A single tryptophan stood out among the glutamines of the binding site, a largely helical surface of the flagellar protein FliT from a gammaproteobacterium. The binder was an antibody Fv.

Target sequence: MDSIARQHQWQAILQMTEQLQQLSVDESWQAMNELGARRQAGLEDFFAVPVSLKEAEEVAAGIQQILQSDQRLINRGRAHQAEMSDAVKKISGTRQAIRAYTHIHTTPT

Starting design: VH: EVKLVESGEGLVKPGGSLKLSCAASGFTFSKYIMSWVRQTPEKRLDWVAYIDQDGSEKYYADTVKGRFTISRDNARNTLYLQMSSLKSEDTAMYYCTRLPLSSSISSREVWGTGTTVTVSS VL: DIVMTQSQKFMSTSVGDRVSVTCKASQNIGYAVAWYQQKSGQSPKVVIYSADLRDSGVPDRFTGSGSGTDFTLTISNVQSEDLAEYFCHQFKTSLSTFGGGTKLEIK

Predicted structure:
């Protein structure tokens, strides 16, 4: 996959992350669950190809923004726990996977 | 304020050459993938070319490959399109565009105001 | 190349109505489509990303839907300022392509 196609792929992940924030504010928990699954699939596809040295710094910075955004979603979910079980669990799992990828890809060999 | 301003408009005969420029301001130019998109008089939008952040990778639509060259000068915050062997079907409004940044959730695609190229006898 | 087809070149509607603009991709592109609005004398601007993600500042009467090959931009409660041409754009590959455009006319 060329660098232009990877840029578009990454932008879609960032767009989904921004929309998850809006859905959380709107308390649209079913839509969050569906979008979270879609983003998880996108992340798996993106990281199936090693992050190049050229893109590594920007991807790492984007990952930090995703993690910060997801932490806000998790905090909001805990405040409304009875309505949120599935969406929060999916976001928490995605955050764990991203952090694993961050350690692998921000400390390259 | 993020701005992209194209220049170099012209009326050129078939087979002629023209160089377009796009002056960028309000952002760190060297961090962004840039492109040219054109709009024909019939309003059809055609992608023309992409160039990556350091200029090492360039991509062209088949209709312009071999005739157009995209380039950038990161020190001058300027994107270029060198057009050669111009044809009447190259007549269009040419837009400079900026792709969103990978490091920011809120980064946006940006379009310039366009510059006109007319190719006619 | 992935061909993006907007079969309706012109659509006419009235203020307050609901209108849907369609776009068909020649192959499965997942969600890799954006919708652009272009008003007369202006450059295009993005209104929908990734098939259904509304850009910031875009009214919620604009809704995107679809995946795979069939995509729709729906404008509910159409306003006079929605008079524009609407384009779909695939970004699945670096050889990105646009639909032919659909001009929305307000009666």
């Amino acid at each position: 996959m060329d660098s232009i196609a990877r840029q578009h792929q990454w932008q879609a992940i960032l767009q989904m992350t921004e929309q998850l924030q809006q859905l959380s504010v709107d308390e649209s928990w079913q839509a969050m669950n569906e979008l979270g699954a879609r983003r998880q699939a996108g992340l798996e596809d993106f990281f199936a190809v090693p992050v190049s040295l050229k893109e590594a710094e920007e991807v790492a910075a984007g990952i930090q923004q995703i993690l910060q955004s997801d932490q806000r979603l998790i905090n909001r979910g805990r405040a409304h726990q009875a309505e949120m079980s599935d969406a929060v669990k999916k976001i928490s799992g995605t955050r764990q996977a991203i952090r694993a990828y961050t350690h692998i890809h921000t400390t390259p060999t | 304020e993020v701005k992209l301003v194209e220049s170099g408009e012209g009326l050129v005969k078939p087979g002629g050459s023209l160089k377009l420029s796009c002056a960028a301001s309000g952002f760190t130019f060297s961090k962004y993938i840039m492109s040219w998109v054109r709009q024909t008089p019939e309003k059809r939008l055609d992608w023309v070319a992409y160039i990556d952040q350091d200029g090492s990778e360039k991509y062209y639509a088949d209709t312009v490959k071999g005739r157009f060259t995209i380039s950038r000068d990161n020190a001058r915050n300027t994107l270029y399109l060198q057009m050669s062997s111009l044809k009447s079907e190259d007549t269009a409004m040419y837009y400079c565009t900026r792709l969103p940044l990978s490091s920011s959730i809120s980064s946006r695609e940006v379009w310039g105001t366009g510059t006109t190229v007319t190719v006619s006898s | 190349d992935i061909v993006m087809t907007q079969s309706q070149k012109f659509m006419s509607t009235s203020v307050g109505d609901r209108v849907s603009v369609t776009c068909k991709a020649s192959q499965n592109i997942g969600y890799a489509v954006a919708w652009y609005q272009q008003k007369s004398g202006q450059s295009p601007k993005v209104v929908i990303y990734s098939a259904d993600l509304r850009d910031s500042g875009v009214p919620d009467r604009f809704t995107g839907s679809g995946s795979g090959t069939d995509f729709t931009l729906t404008i509910s409660n159409v306003q006079s300022e929605d008079l524009a041409e609407y384009f779909c754009h695939q970004f699945k590959t670096s050889l990105s392509t646009f639909g032919g455009g659909t001009k929305l006319e307000i009666k």

All structures and binding outcomes here were predictions from modelled interfaces, not measurements. Binder residues are marked HC (heavy chain) or LC (light chain) and numbered sequentially along each chain; unmarked residues belong to FliT. Each mutant was built on the best design so far and compared with it.

## Mutant 1: LC Ser50

The first substitution put lysine in place of LC Ser50, a CDR-L2 residue that hydrogen-bonded to Gln15 and, through its backbone, to Arg38. The predicted effect was strongly negative, and serine stayed. No reliable pose emerged, but a long, positive side chain may have been unwelcome beside Arg38.

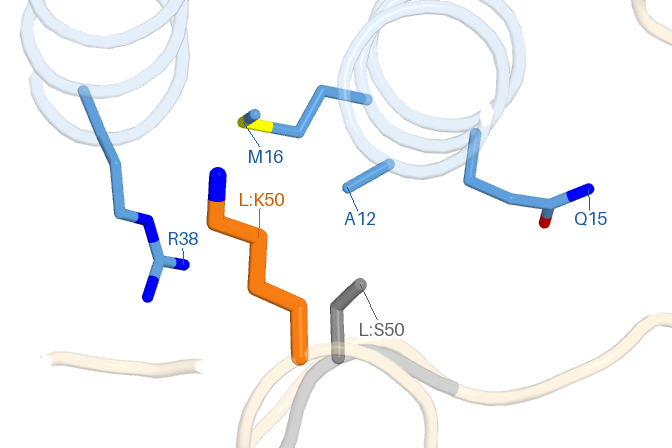
Lysine (orange) in place of LC Ser50 (gray), with the target's Ala12, Gln15, Met16 and Arg38 in blue. Dashes in these pictures mark polar contacts in a single prediction; only those that persist from model to model count as bonds in the text.

## Mutant 2: LC Leu53

In the same loop, serine went in place of LC Leu53, which lay against Gln15, Met16 and Gln19. This mutant was predicted to bind far more weakly and was dropped. Serine only grazed those residues, and LC Ser50 lost its backbone bond to Arg38, suggesting that leucine's nonpolar bulk helped seat the loop.

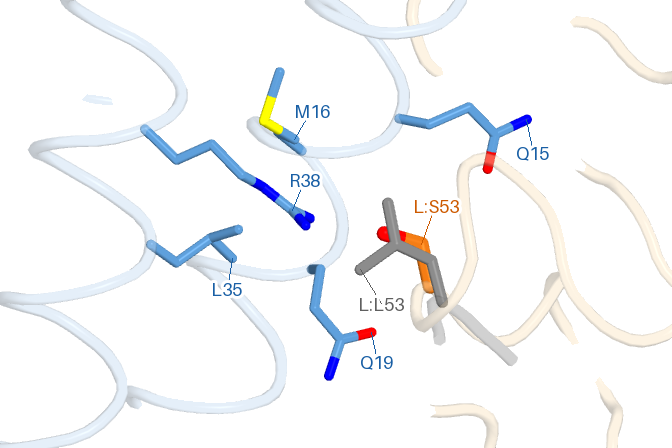
Serine in place of LC Leu53, near Gln15, Met16, Gln19 and Arg38.

## Mutant 3: CDR-H2 and CDR-H3

This mutant combined threonine in place of HC Tyr59, arginine in place of HC Pro100, alanine in place of HC Ser102 and threonine in place of HC Ser103. The tyrosine had covered Asp2 and Ile4, while the others met Gln7, Trp10, Gln11, Glu58 and Ala61. Predicted binding was much weaker, and none was kept. HC Thr59 made no lasting contact, and HC Ala102 touched Trp10 but lacked serine's hydrogen bonds to Gln7 and Trp10. Either loss could have contributed.

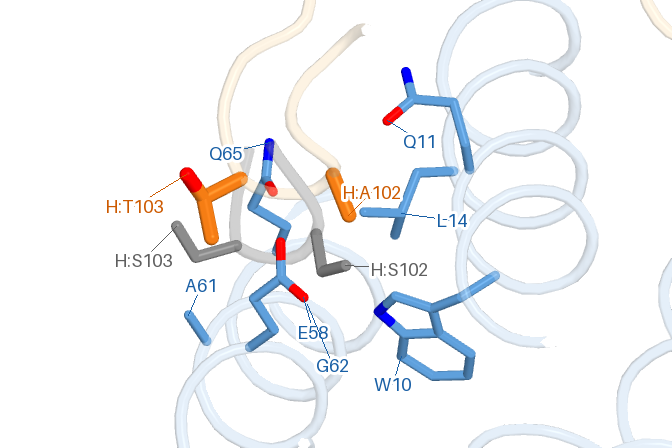
Alanine in place of HC Ser102 and threonine in place of HC Ser103, with Trp10, Glu58 and Ala61.

## Mutant 4: HC Ser106

Arginine was tried in place of HC Ser106, which brushed Glu18 from CDR-H3. The predicted effect was neutral, so serine remained. Despite its complementary charge, arginine formed no salt bridge and also just brushed Glu18.

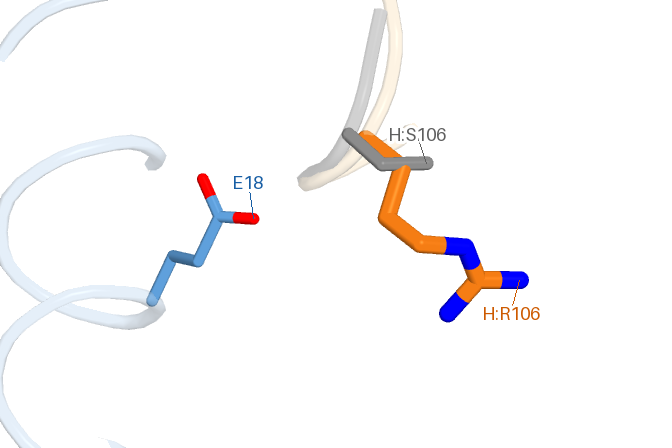
Arginine in place of HC Ser106, beside Glu18.

## Mutant 5: HC Ser102

Asparagine went in place of HC Ser102, which hydrogen-bonded to Gln7, bonded through its backbone to Trp10 and rested on Glu58. The mutant was predicted to bind more tightly and became the best design so far. Asparagine kept those bonds, added others to Gln11 and Glu58, and leaned on Trp10. Its amide, a donor and acceptor with more reach than a hydroxyl, probably suited this polar patch.

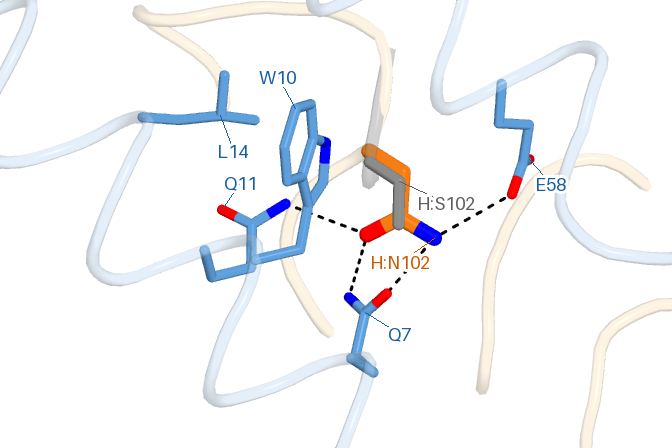
Asparagine in place of HC Ser102, among Gln7, Trp10, Gln11 and Glu58.

## Mutant 6: LC Ile29

Next came valine in place of LC Ile29, a CDR-L1 residue without a persistent target contact. Predicted binding was essentially unchanged, and isoleucine stayed. Valine did not engage FliT either, which likely explained the indifference.

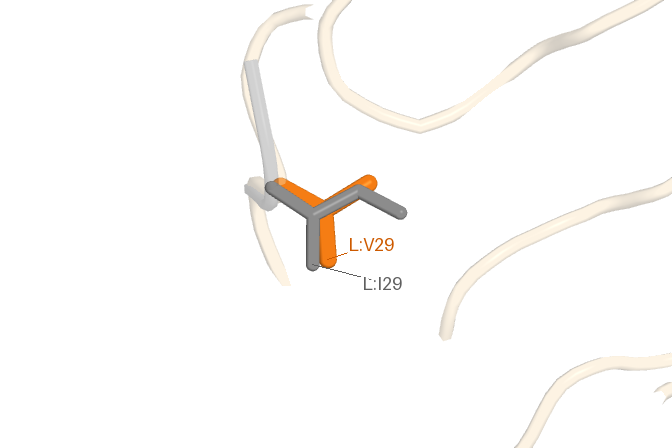
Valine in place of LC Ile29, with no target residue near enough to draw.

## Mutant 7: HC Ser106 again

Isoleucine was put in place of HC Ser106, at the fringe of Glu18. The predicted effect was negative, and the substitution was discarded. The contact remained marginal and did not explain the result. Since arginine had been tolerated, perhaps the loop disfavored a branched, nonpolar residue here.

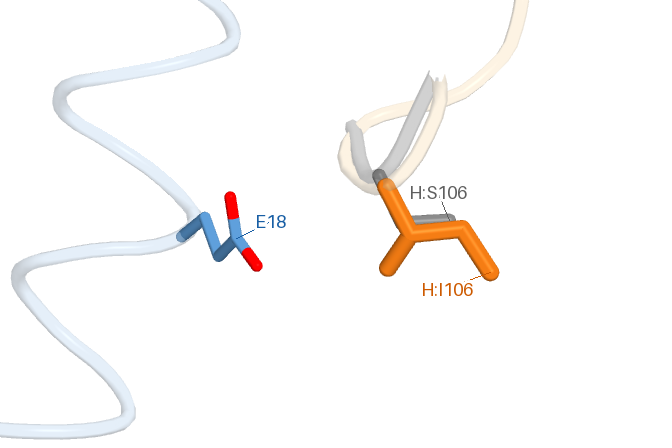
Isoleucine in place of HC Ser106, beside Glu18.

## Mutant 8: CDR-H3, CDR-L2 and CDR-L3

Phenylalanine in place of HC Leu101 came with leucine in place of HC Arg108, serine in place of LC Asp52 and arginine in place of LC Lys92. The originals had made, respectively, a backbone hydrogen bond to Gln11, a salt bridge to Glu18, a salt bridge to Arg38 and a glancing contact with Ala5. The combination was predicted to bind more weakly and was set aside. HC Phe101 now met Glu58, HC Leu108 lay on Gln15, and LC Ser52 hydrogen-bonded to Arg38. Losing the salt bridges plausibly mattered, though HC Asn102 also lost its bond to Gln7.

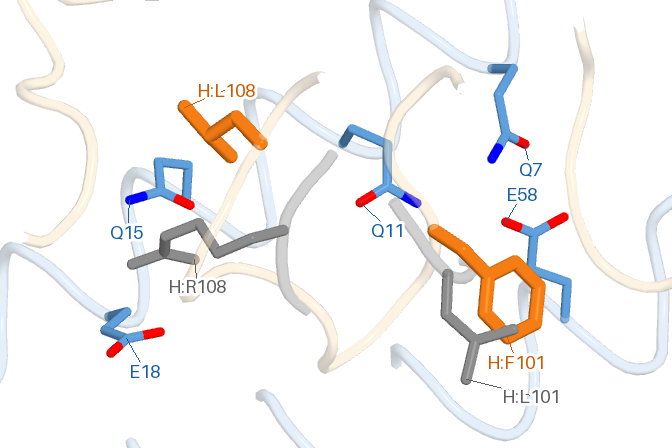
Phenylalanine in place of HC Leu101 and leucine in place of HC Arg108, with Gln11, Gln15, Glu18 and Glu58.

## Mutant 9: HC Leu101

Serine went in place of HC Leu101, whose backbone bonded to Gln11. The predicted effect was positive, and serine was carried forward. It only skimmed Gln11 and Leu14, but HC Gln53 gained a hydrogen bond to Gln7 as HC Pro100 lost its own, and HC Leu99 settled against His8. The smaller side chain may have let its neighbors fit better.

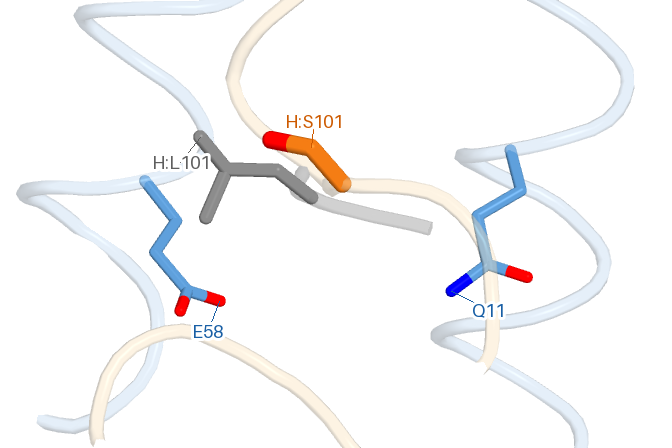
Serine in place of HC Leu101, with Gln11 and Glu58.

## Mutant 10: CDR-H1, CDR-H3 and CDR-L3

This mutant had valine in place of HC Ile33, phenylalanine in place of HC Leu99, serine in place of HC Asn102 and isoleucine in place of LC Ser94. The first two originals had covered Ile4, Gln7 and His8, the asparagine had held its polar network, and LC Ser94 had hydrogen-bonded to Asp2. Much weaker binding was predicted, so all were dropped. HC Phe99 reached Ile4 and His8, but HC Val33 left Ile4, HC Ser102 lacked the bonds to Gln7 and Glu58, and LC Ile94 merely rested against Asp2 and Ile4. The cost could not be assigned to any one substitution.

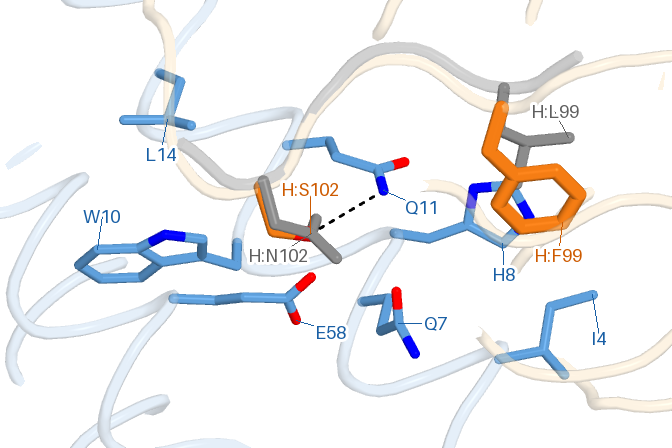
Serine in place of HC Asn102 and phenylalanine in place of HC Leu99, with Ile4, His8, Trp10 and Glu58.

## Mutant 11: CDR-H2, CDR-H3 and CDR-L3

Serine in place of HC Tyr50 accompanied asparagine in place of HC Ser104, tyrosine in place of HC Arg108 and histidine in place of LC Ser94. In that order, the old residues had covered Ile4 and His8, grazed Leu14 and Gln65, paired with Glu18, and bonded to Asp2. The predicted effect was strongly negative, and nothing was retained. Histidine still bonded to Asp2, but HC Ser50 missed His8 and HC Tyr108 made no stable contact. Lost aromatic packing and charge pairing were both plausible causes.

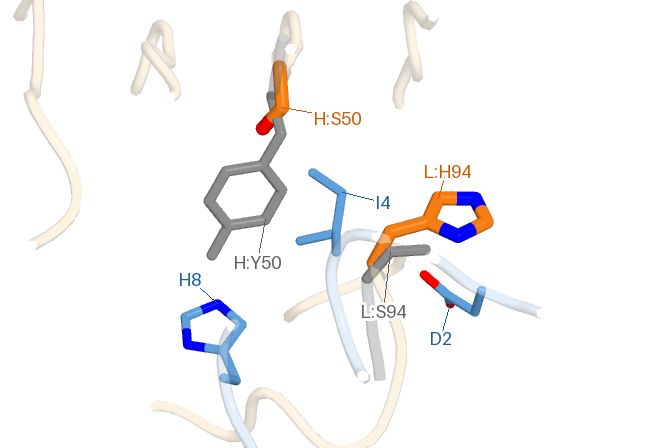
Histidine in place of LC Ser94 and serine in place of HC Tyr50, with Asp2, Ile4 and His8.

## Mutant 12: HC Tyr59

Lysine went in place of HC Tyr59, which lay over Asp2 and Ile4 and hydrogen-bonded to the Ser3 backbone. Predicted binding hardly moved, and tyrosine stayed. Lysine preserved the packing and exchanged that bond for a salt bridge to Asp2, apparently an even trade.

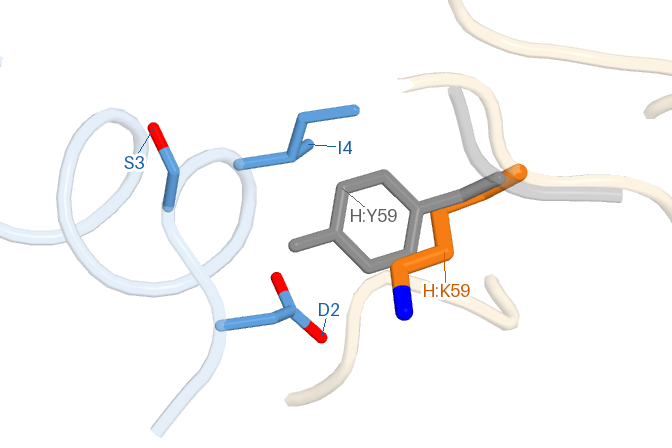
Lysine in place of HC Tyr59, beside Asp2, Ser3 and Ile4.

## Mutant 13: LC Ser50 again

Asparagine was tried in place of LC Ser50, the partner of Gln15 and Arg38. With a neutral predicted effect, it was not adopted. It kept serine's hydrogen bonds and also touched Ala12, suggesting that this position accepted compact, uncharged polar residues.

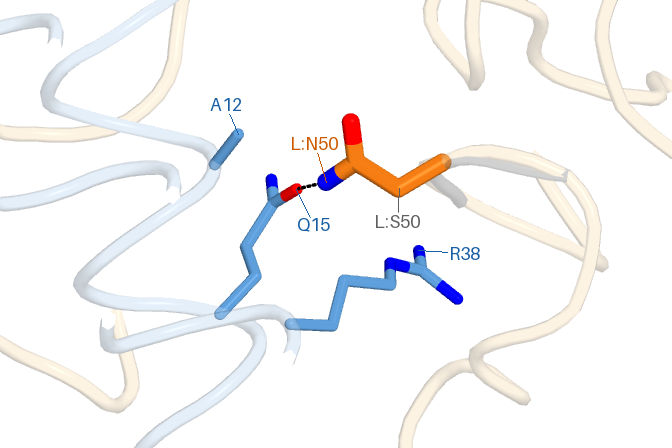
Asparagine in place of LC Ser50, with Ala12, Gln15 and Arg38.

## Mutant 14: LC Asp55

Histidine went in place of LC Asp55, a CDR-L2 residue with no regular target partner. The mutant was predicted to bind about as well, and aspartate remained. Histidine only just reached Gln15, probably too lightly to matter.

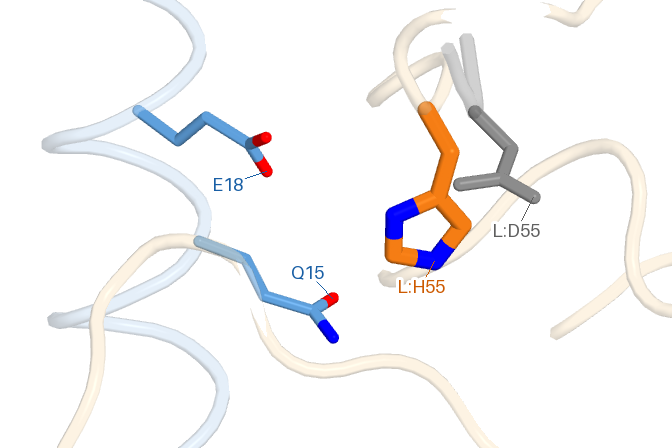
Histidine in place of LC Asp55, with Gln15 and Glu18.

## Mutant 15: CDR-H3 and two LC loops

Tyrosine in place of HC Ser103 and histidine in place of HC Ser106 joined methionine in place of LC Asp52 and leucine in place of LC Phe91. The serines had made only faint contacts, the aspartate had paired with Arg38, and the phenylalanine had held His8. The net predicted effect was neutral, and the set was not kept. Tyrosine lay against the target's Glu57, Glu58 and Ala61, and histidine hydrogen-bonded to Glu18. These gains may have offset the loss of the Arg38 salt bridge and a backbone bond to His8.

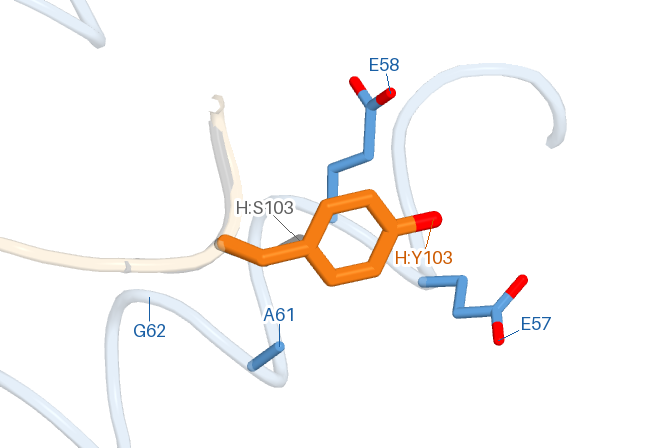
Tyrosine in place of HC Ser103, with the target's Glu57, Glu58 and Ala61.

## Mutant 16: CDR-H1 and CDR-H3

This mutant carried valine in place of both HC Tyr32 and HC Ser104, threonine in place of HC Ile105 and asparagine in place of HC Ser107. Of the originals, only isoleucine had made firm contact, against Leu14, Thr17 and Glu18. Tighter binding was predicted, and all four were carried forward. The valines and threonine made no lasting contact, but HC Asn107 hydrogen-bonded to Glu18. New bonds also joined HC Pro100 to Gln7, HC Ser101 to Glu58 and HC Asn102 to Gln11, while HC Gln53 and HC Tyr59 lost theirs. CDR-H3 seemed to have resettled, with no single substitution clearly responsible.

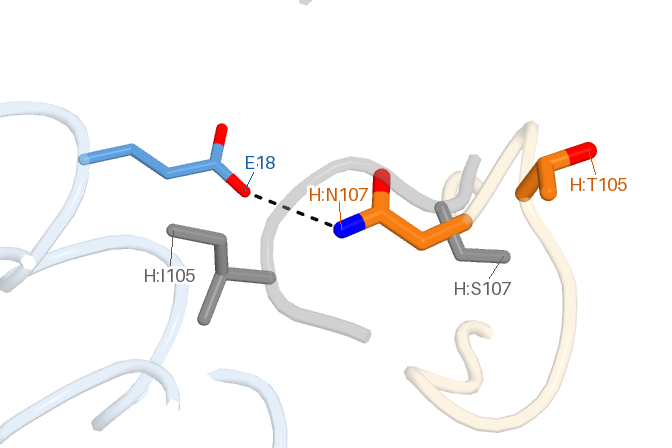
Threonine in place of HC Ile105 and asparagine in place of HC Ser107 near Glu18, with the old binder overlaid on the new pose.

## Mutant 17: HC Gln53

Threonine went in place of HC Gln53 in CDR-H2, by now only brushing Gln7 and Glu58. The predicted effect was negligible, and glutamine stayed. Threonine grazed Lys54, and HC Glu57 lost its salt bridge to that lysine, a loss perhaps cushioned by the loop's other acidic residues.

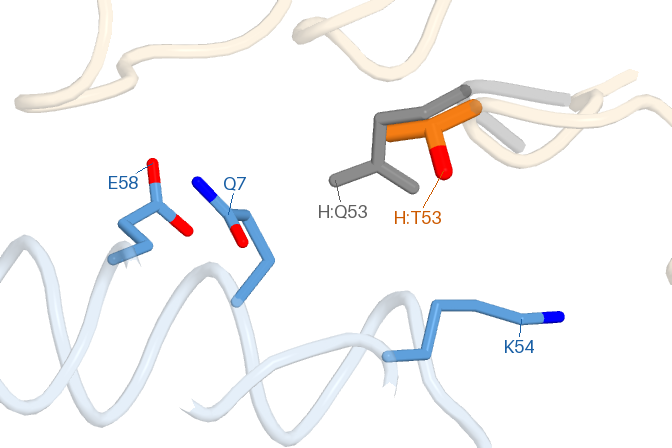
Threonine in place of HC Gln53, with Gln7, Lys54 and Glu58.

## Mutant 18: CDR-H3 and CDR-L3

Proline in place of HC Ser103 came with leucine in place of both HC Asn107 and HC Arg108, and arginine in place of LC Lys92. The serine had bonded to Glu58, the next two had held Glu18, and the lysine had skimmed Ala5. The mutant was predicted to bind far more weakly and was discarded. HC Pro103 and HC Leu107 disengaged, HC Leu108 grazed Gln15, and LC Arg92 stayed peripheral. Neighboring bonds to Gln7, Gln11 and Glu58 also disappeared, suggesting wider damage to the polar network.

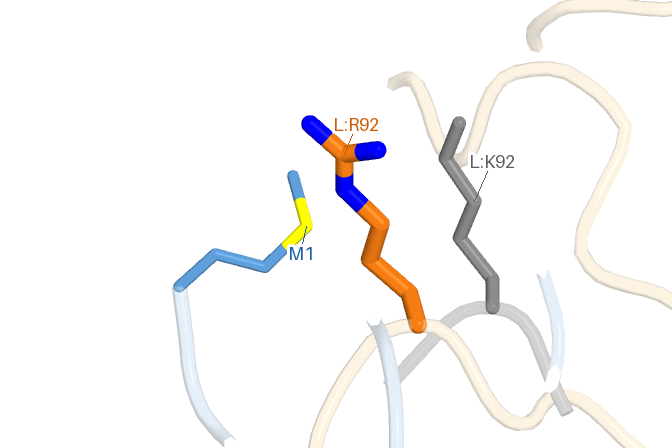
Arginine in place of LC Lys92, near the target's Met1.

## What the predictions favored

Mutant 16 was the best overall and was predicted to bind far more tightly than the starting design. It differed from the start at HC Val32, HC Ser101, HC Asn102, HC Val104, HC Thr105 and HC Asn107.

Final design: VH: EVKLVESGEGLVKPGGSLKLSCAASGFTFSKVIMSWVRQTPEKRLDWVAYIDQDGSEKYYADTVKGRFTISRDNARNTLYLQMSSLKSEDTAMYYCTRLPSNSVTSNREVWGTGTTVTVSS VL: DIVMTQSQKFMSTSVGDRVSVTCKASQNIGYAVAWYQQKSGQSPKVVIYSADLRDSGVPDRFTGSGSGTDFTLTISNVQSEDLAEYFCHQFKTSLSTFGGGTKLEIK

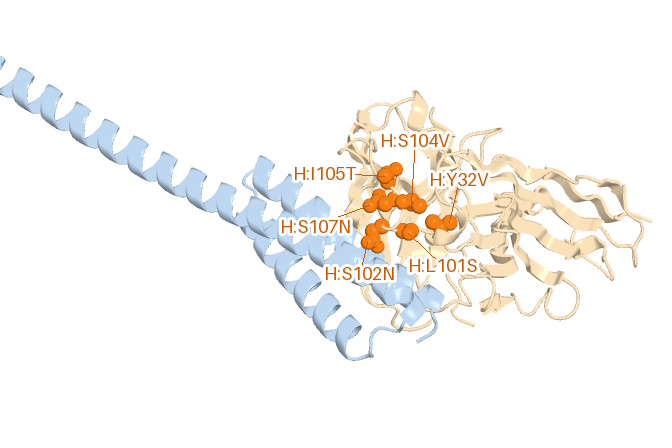
The final complex, with FliT pale blue, the binder pale orange and the side chains changed from the start as orange spheres.

The predictions favored small polar side chains at HC 101 to 103, hydrogen-bonding to Gln11 and Glu58. The clearest evidence was for HC Ser101 and HC Asn102, each introduced alone. Glu18 appeared to suit a hydrogen-bond donor at HC 107 and a positive charge at HC 108, although these changed only in combinations.

Around that center, the models favored leucine's bulk at LC 53 and a compact, neutral polar residue at LC 50. HC Ile33, HC Tyr50 and HC Tyr59 covered Ile4, with lysine an equal alternative at HC 59, while HC Leu99, LC Tyr49 and LC Phe91 met His8. Acidic CDR-H2 residues paired with Lys54, LC Asp52 paired with Arg38, and LC Ser94 bonded to Asp2.

The predictions argued against lysine at LC 50, serine at LC 53, isoleucine at HC 106, and combinations that stripped away the polar partners of Glu18 and Glu58.